# Fitting a nanobody to a bacterial ribonuclease HI family protein

How does a binder grip a surface where charged and greasy side chains lie side by side? On this bacterial ribonuclease HI family protein, the site mixes lysines and glutamates with hydrophobic helical patches and the edge of a strand. Any polar group that a binder covers gives up water and needs a partner in return. All structures and binding effects here are computed, and none is measured.

The target sequence: MEEVKVFVDGTSKGNPGKASYGFLIYDKYGKILKKNGGRIGITTNNVAEYIALIMGVIGCLEFKPKRLKIYSDSQLLVKQMKGEFKIKDEWLKRLYLIVSKLLESFEKFEIYHISREENKEADKIANSFIENNLF

The starting nanobody, our initial lead: EVQLVESGGGLVQAGGSLRLSCAASGFSVSGHLSTWYRQAPGKEREWVAAIFGDGDTLYADSVKGRFTISRDNSKNTVYLQMNSLKPEDTAVYYCNVLYREGPDSFTRYWGQGTQVTVSS

Numbering runs sequentially along each chain and follows no antibody scheme.

## D104Q

The nanobody's Asp104, in CDR3, forms a salt bridge with the target's Lys82, rests against Tyr112 and makes a backbone hydrogen bond with Ile111. Is D104Q a neutral change for binding?

Yes, it is predicted to be about neutral, and the starting design stays. Glutamine gives up the salt bridge but keeps the backbone bond and lies against Ile111 and Tyr112. The charge itself seems dispensable.

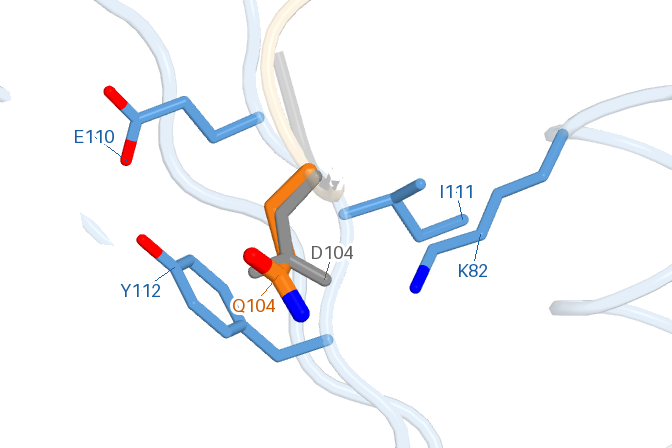
D104Q near the target's Lys82, Glu110, Ile111 and Tyr112, with the old side chain gray, the new one orange and target residues blue. Here and below, any dashes link polar atoms that lie close in one sampled model; a bond that most other predictions lack is treated as absent in the text.

## D104G

This round removes the same aspartate's side chain, which reaches the target's Lys82 and Tyr112. Does D104G help or hurt?

It hurts predicted binding and is dropped. The variant has no reliable docked arrangement to inspect. Glycine could still make the backbone bond, but its flexibility may loosen the loop that presents it.

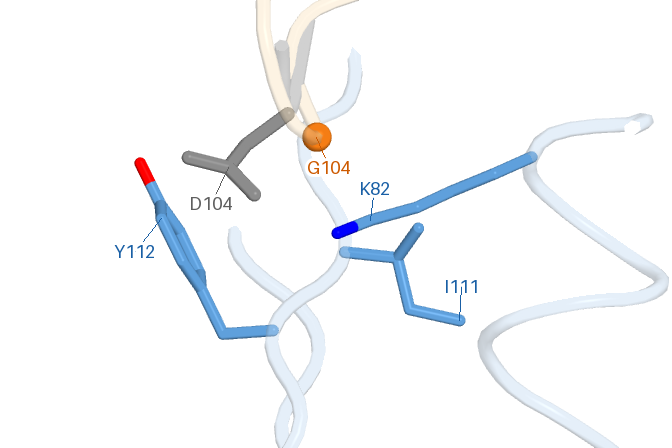
D104G beside the target's Lys82, Ile111 and Tyr112.

## E101R

Glu101, also in CDR3, forms a salt bridge with Lys108 on the target's strand. How does reversing its charge with E101R affect binding?

It erodes predicted binding, so the glutamate stays. The complex cannot be modelled with confidence, but arginine would plausibly turn an attraction to the lysine into repulsion.

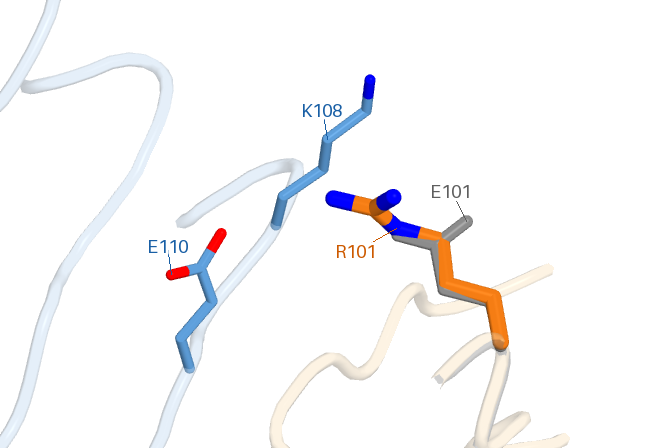
E101R with the target's Lys108 and Glu110.

## L98R

The CDR3 residue Leu98 lies against the target's Phe109. Would the L98R variant bind better or worse than the current lead?

Far better, by prediction, and it becomes the current lead. Arginine keeps the Phe109 contact, rests against the target's Ser100, and hydrogen-bonds to both Ser100 and Tyr96. Its hydrocarbon stem can apparently do leucine's job while its tip reaches polar partners on the helix.

The neighbors adjust too. The nanobody's Arg108 loses its hydrogen bonds to Ser100, while its Thr107 gains one to the backbone of the target's Glu107. Its Asn96 and Asp104 settle against the target's Glu104 and Lys82, respectively.

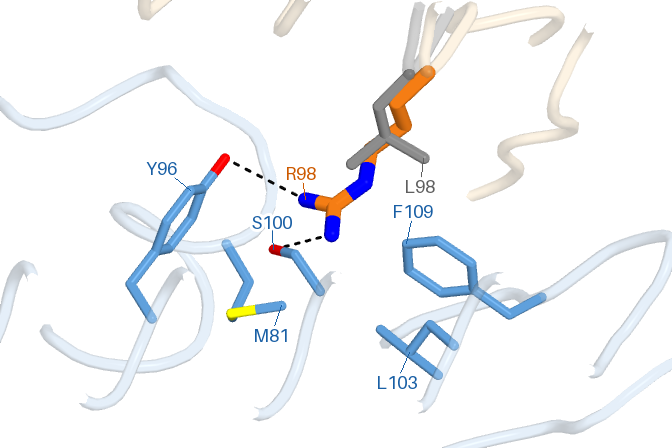
L98R among the target's Met81, Tyr96, Ser100, Leu103 and Phe109.

## D104I

In the current lead, the nanobody's Asp104 touches the target's Lys82 and Tyr112, with its salt bridge and its backbone bond to Ile111 intact. With D104I, does binding go down?

Yes, predicted binding falls sharply, and the change is discarded. No dependable pose emerges. Lost charge alone is an unlikely cause, since glutamine was tolerated. A greasy side chain that branches next to the backbone may fit poorly beside the lysine.

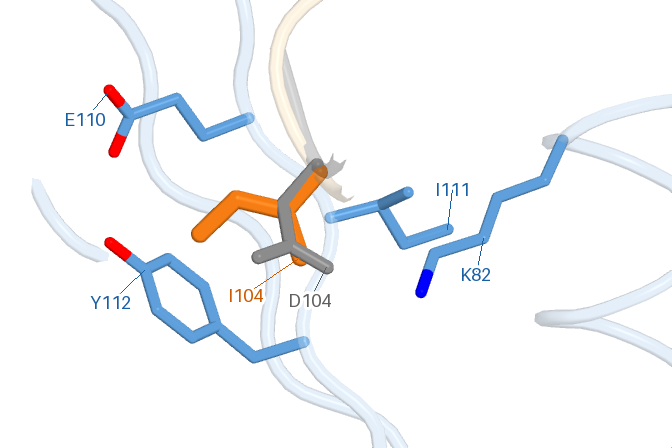
D104I near the target's Lys82, Glu110, Ile111 and Tyr112.

## F106Y

The nanobody's Phe106, in CDR3, nestles against the target's Lys82 and Phe109 and makes a backbone hydrogen bond with Phe109. True or false: the F106Y variant binds less tightly than the current lead?

True, it is predicted to bind much less tightly, so phenylalanine stays. Tyrosine keeps the same contacts. Elsewhere, the nanobody's Arg98 gains packing with the target's Tyr96, while its Asn96 and Ser105 lose packing with the target's Glu104 and Glu110. These shifts hardly explain so large a drop. Perhaps the added hydroxyl is covered without finding a partner.

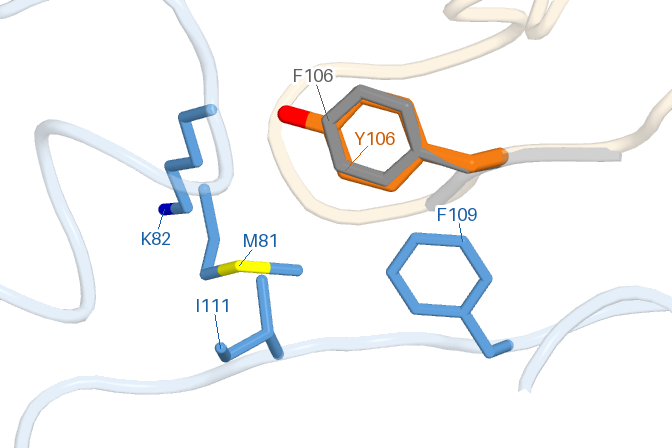
F106Y among the target's Met81, Lys82, Phe109 and Ile111.

## D104Q alongside Arg98

Glutamine returns, now in a nanobody carrying Arg98. The aspartate it replaces still contacts the target's Lys82, Ile111 and Tyr112. Is D104Q neutral in this setting?

Yes, predicted binding is again about the same, and Asp104 is retained. Glutamine now hydrogen-bonds to Lys82 and preserves the backbone bond and the Tyr112 contact, although the nanobody's Arg108 slips off the target's Glu104. A polar side chain appears sufficient here, charged or not.

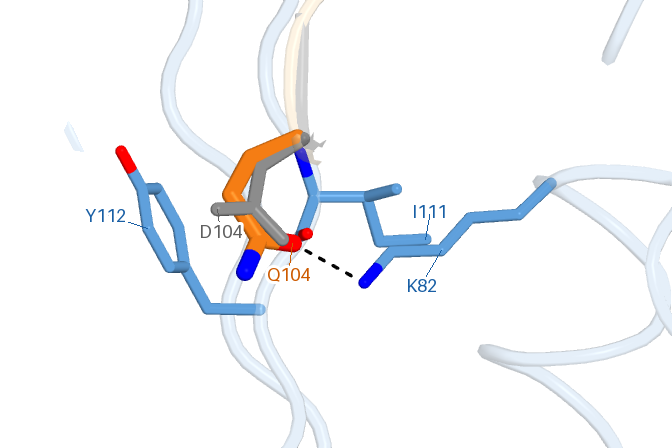
D104Q beside the target's Lys82, Ile111 and Tyr112.

## R98D

The nanobody's Arg98 hydrogen-bonds to the target's Tyr96 and Ser100 and leans on Phe109. Does R98D help or hurt?

It hurts badly in the prediction and is set aside. The binding geometry becomes uncertain. Aspartate is probably too short to span these partners, and it brings a charge to where leucine and arginine both offer hydrocarbon.

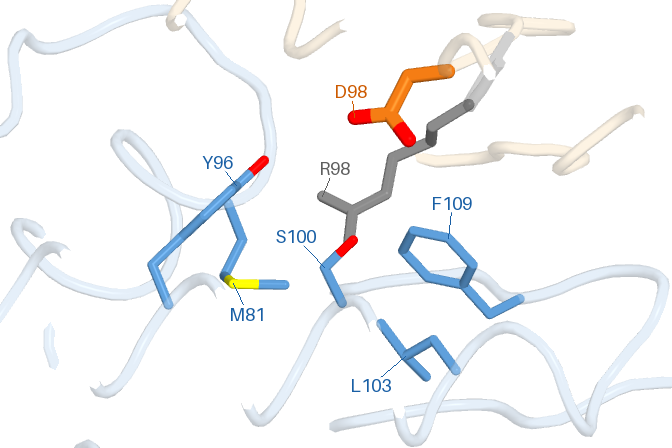
R98D with the target's Met81, Tyr96, Ser100, Leu103 and Phe109.

## R108T

The nanobody's Arg108, late in CDR3, lies against the target's Glu104 and hydrogen-bonds to its backbone. What does R108T do to binding?

It boosts predicted binding, and this variant becomes the current lead. Threonine only grazes the target's Glu104 and Glu107, and the nanobody's Asn96 loses its packing against Glu104, so the contacts do not account for the gain. With Arg98 now serving Ser100, a second long, positive side chain may cost more than it contributes.

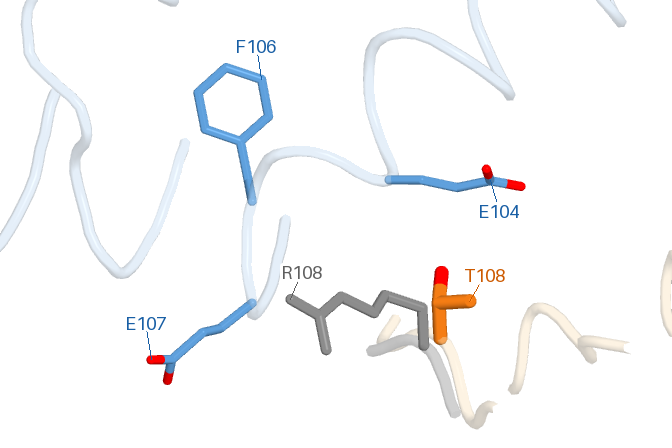
R108T near the target's Glu104, Phe106 and Glu107.

## L33F

In CDR1, Leu33 sits against Tyr96 and Leu97 on the target's helix. Would the L33F variant bind better or worse than the current lead?

Better, according to the prediction, so Phe33 is carried forward. The ring contacts Tyr96 and Ser100. It no longer touches the target's Leu97, and neither do the nanobody's Ala50 and Phe52. A broad aromatic face may cover this part of the helix well enough to outweigh those losses.

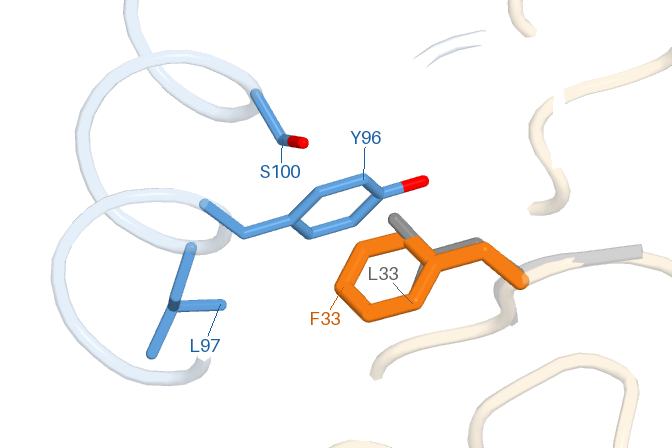
L33F against the target's Tyr96, Leu97 and Ser100.

## R100Y

The nanobody's Arg100, in CDR3, forms a salt bridge with Glu84 in a target loop, but also sits near the like charge of Lys82. After R100Y, does binding go down?

Yes, it is predicted to drop steeply, and arginine stays. Tyrosine yields no trustworthy model of the complex. The salt bridge is presumably worth more than any relief from the nearby lysine.

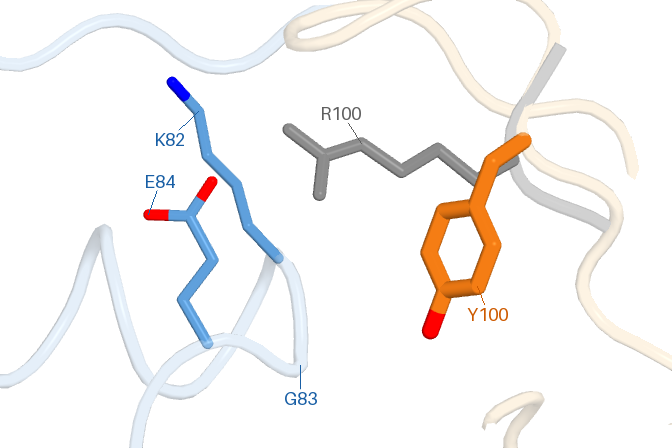
R100Y beside the target's Lys82, Gly83 and Glu84.

## P103E

Pro103, in the nanobody's CDR3, only brushes the target's Lys82. True or false: P103E makes binding less tight?

False, predicted binding is roughly equal, and the current lead keeps its proline. Glutamate also makes only glancing contact with Lys82 and forms no salt bridge. This position probably lies too far out for the new charge to matter.

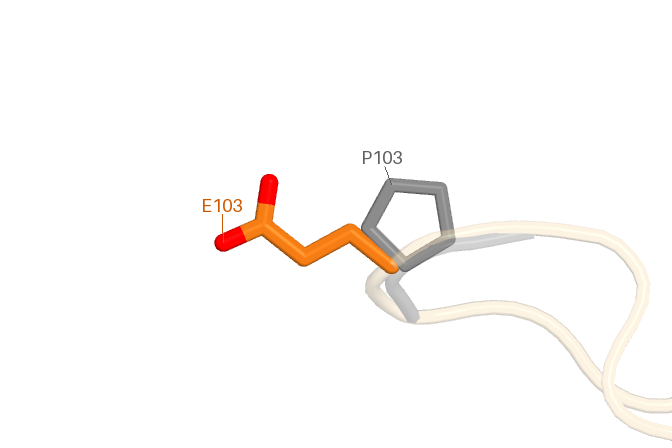
P103E, with no target residue close enough to be drawn.

## R100D

Consider again the nanobody's Arg100, paired with the target's Glu84 and close to Lys82. An acid would reverse both relationships. Is R100D a neutral change?

No, it is predicted to be strongly detrimental and is not kept. The variant cannot be confidently placed on the target. Like tyrosine, aspartate forfeits the salt bridge, and it may repel Glu84 too. Both results suggest that Glu84 is the partner that counts.

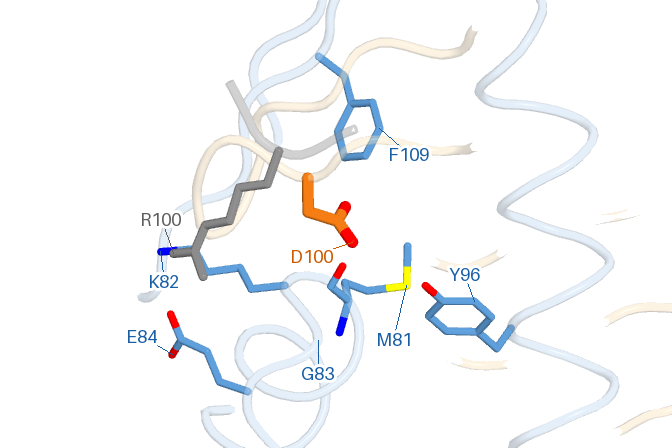
R100D, laid onto the earlier design's pose, with the target's Met81, Lys82, Gly83, Glu84, Tyr96 and Phe109.

## N96H

The nanobody's Asn96, at the base of CDR3, hydrogen-bonds to the target's Glu104. Does N96H help or hurt?

It hurts predicted binding, so asparagine remains. Histidine keeps the hydrogen bond and adds packing against Glu104, while the nanobody's Asp56 in CDR2 loses its packing against the target's Lys93. The local contacts leave the decline unexplained, though the larger ring may nudge the whole nanobody slightly out of place.

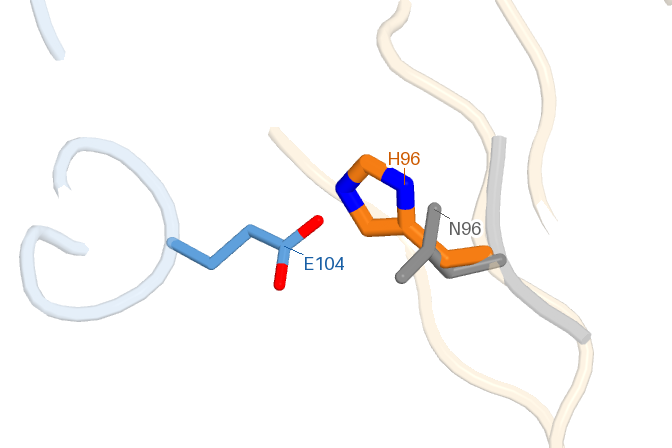
N96H next to the target's Glu104.

## R98E

The nanobody's Arg98 still links the target's Tyr96, Ser100 and Phe109. Glutamate offers more reach than aspartate, with the same charge. How does R98E change binding?

It severely erodes predicted binding, and Arg98 stays. No convincing pose is found. Since both acids fare badly while neutral leucine supports a modelled complex, negative charge seems unwelcome here, perhaps because of the target's nearby Glu104.

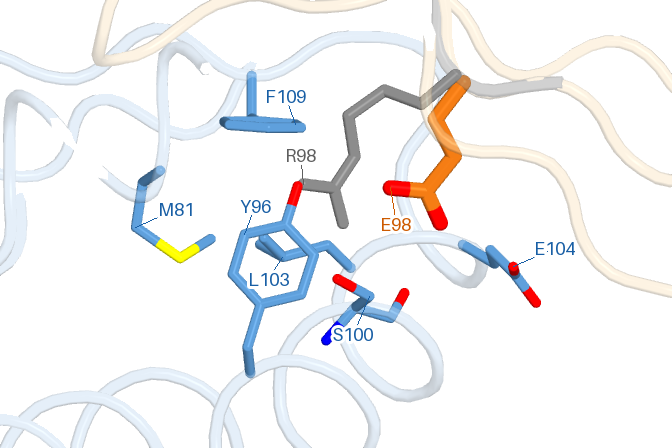
R98E, laid onto the earlier design's pose, with the target's Met81, Tyr96, Ser100, Leu103, Glu104 and Phe109.

## What this target wants from a binder

The best design overall carries L33F, L98R and R108T. It has a confidently modelled interface and is predicted to bind far better than the starting nanobody.

Its sequence: EVQLVESGGGLVQAGGSLRLSCAASGFSVSGHFSTWYRQAPGKEREWVAAIFGDGDTLYADSVKGRFTISRDNSKNTVYLQMNSLKPEDTAVYYCNVRYREGPDSFTTYWGQGTQVTVSS

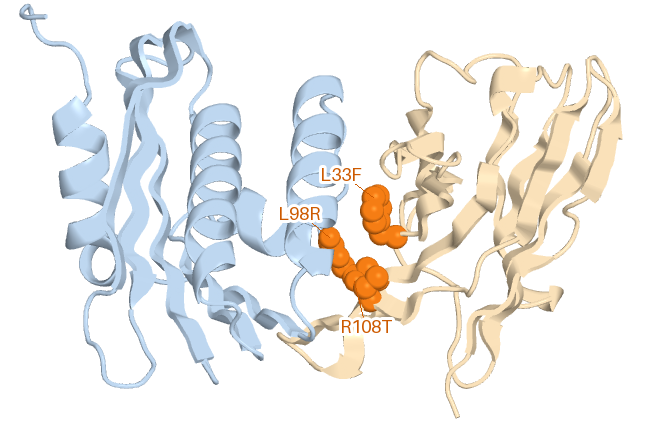
The final complex, with the target pale blue, the nanobody pale orange and the side chains that differ from the start as orange spheres.

On the helix, the predictions favor arginine at nanobody position 98, bridging the target's Tyr96, Ser100 and Phe109, and an aromatic ring at 33. At the target's Glu104, they prefer the nanobody's compact Asn96 and Thr108 to histidine and arginine.

Along the strand, they favor backbone pairing from nanobody positions 104 and 106 to the target's Ile111 and Phe109, with aspartate or glutamine at 104 and phenylalanine at 106. They also favor keeping the nanobody's Arg100 opposite the target's Glu84, and its Glu101 opposite Lys108. Position 103 accepts proline or glutamate.

Other modelled contacts remain untested. The nanobody's Asp54 and Asp56 pair with the target's Lys86 and Lys93, its Phe52 and Trp47 cover helical surface, and its Tyr37 and Trp110 meet Glu104.

In the nanobody, the predictions argue against acids at 98, aspartate or tyrosine at 100, arginine at 101, glycine or isoleucine at 104, and even one added hydroxyl on the ring at 106.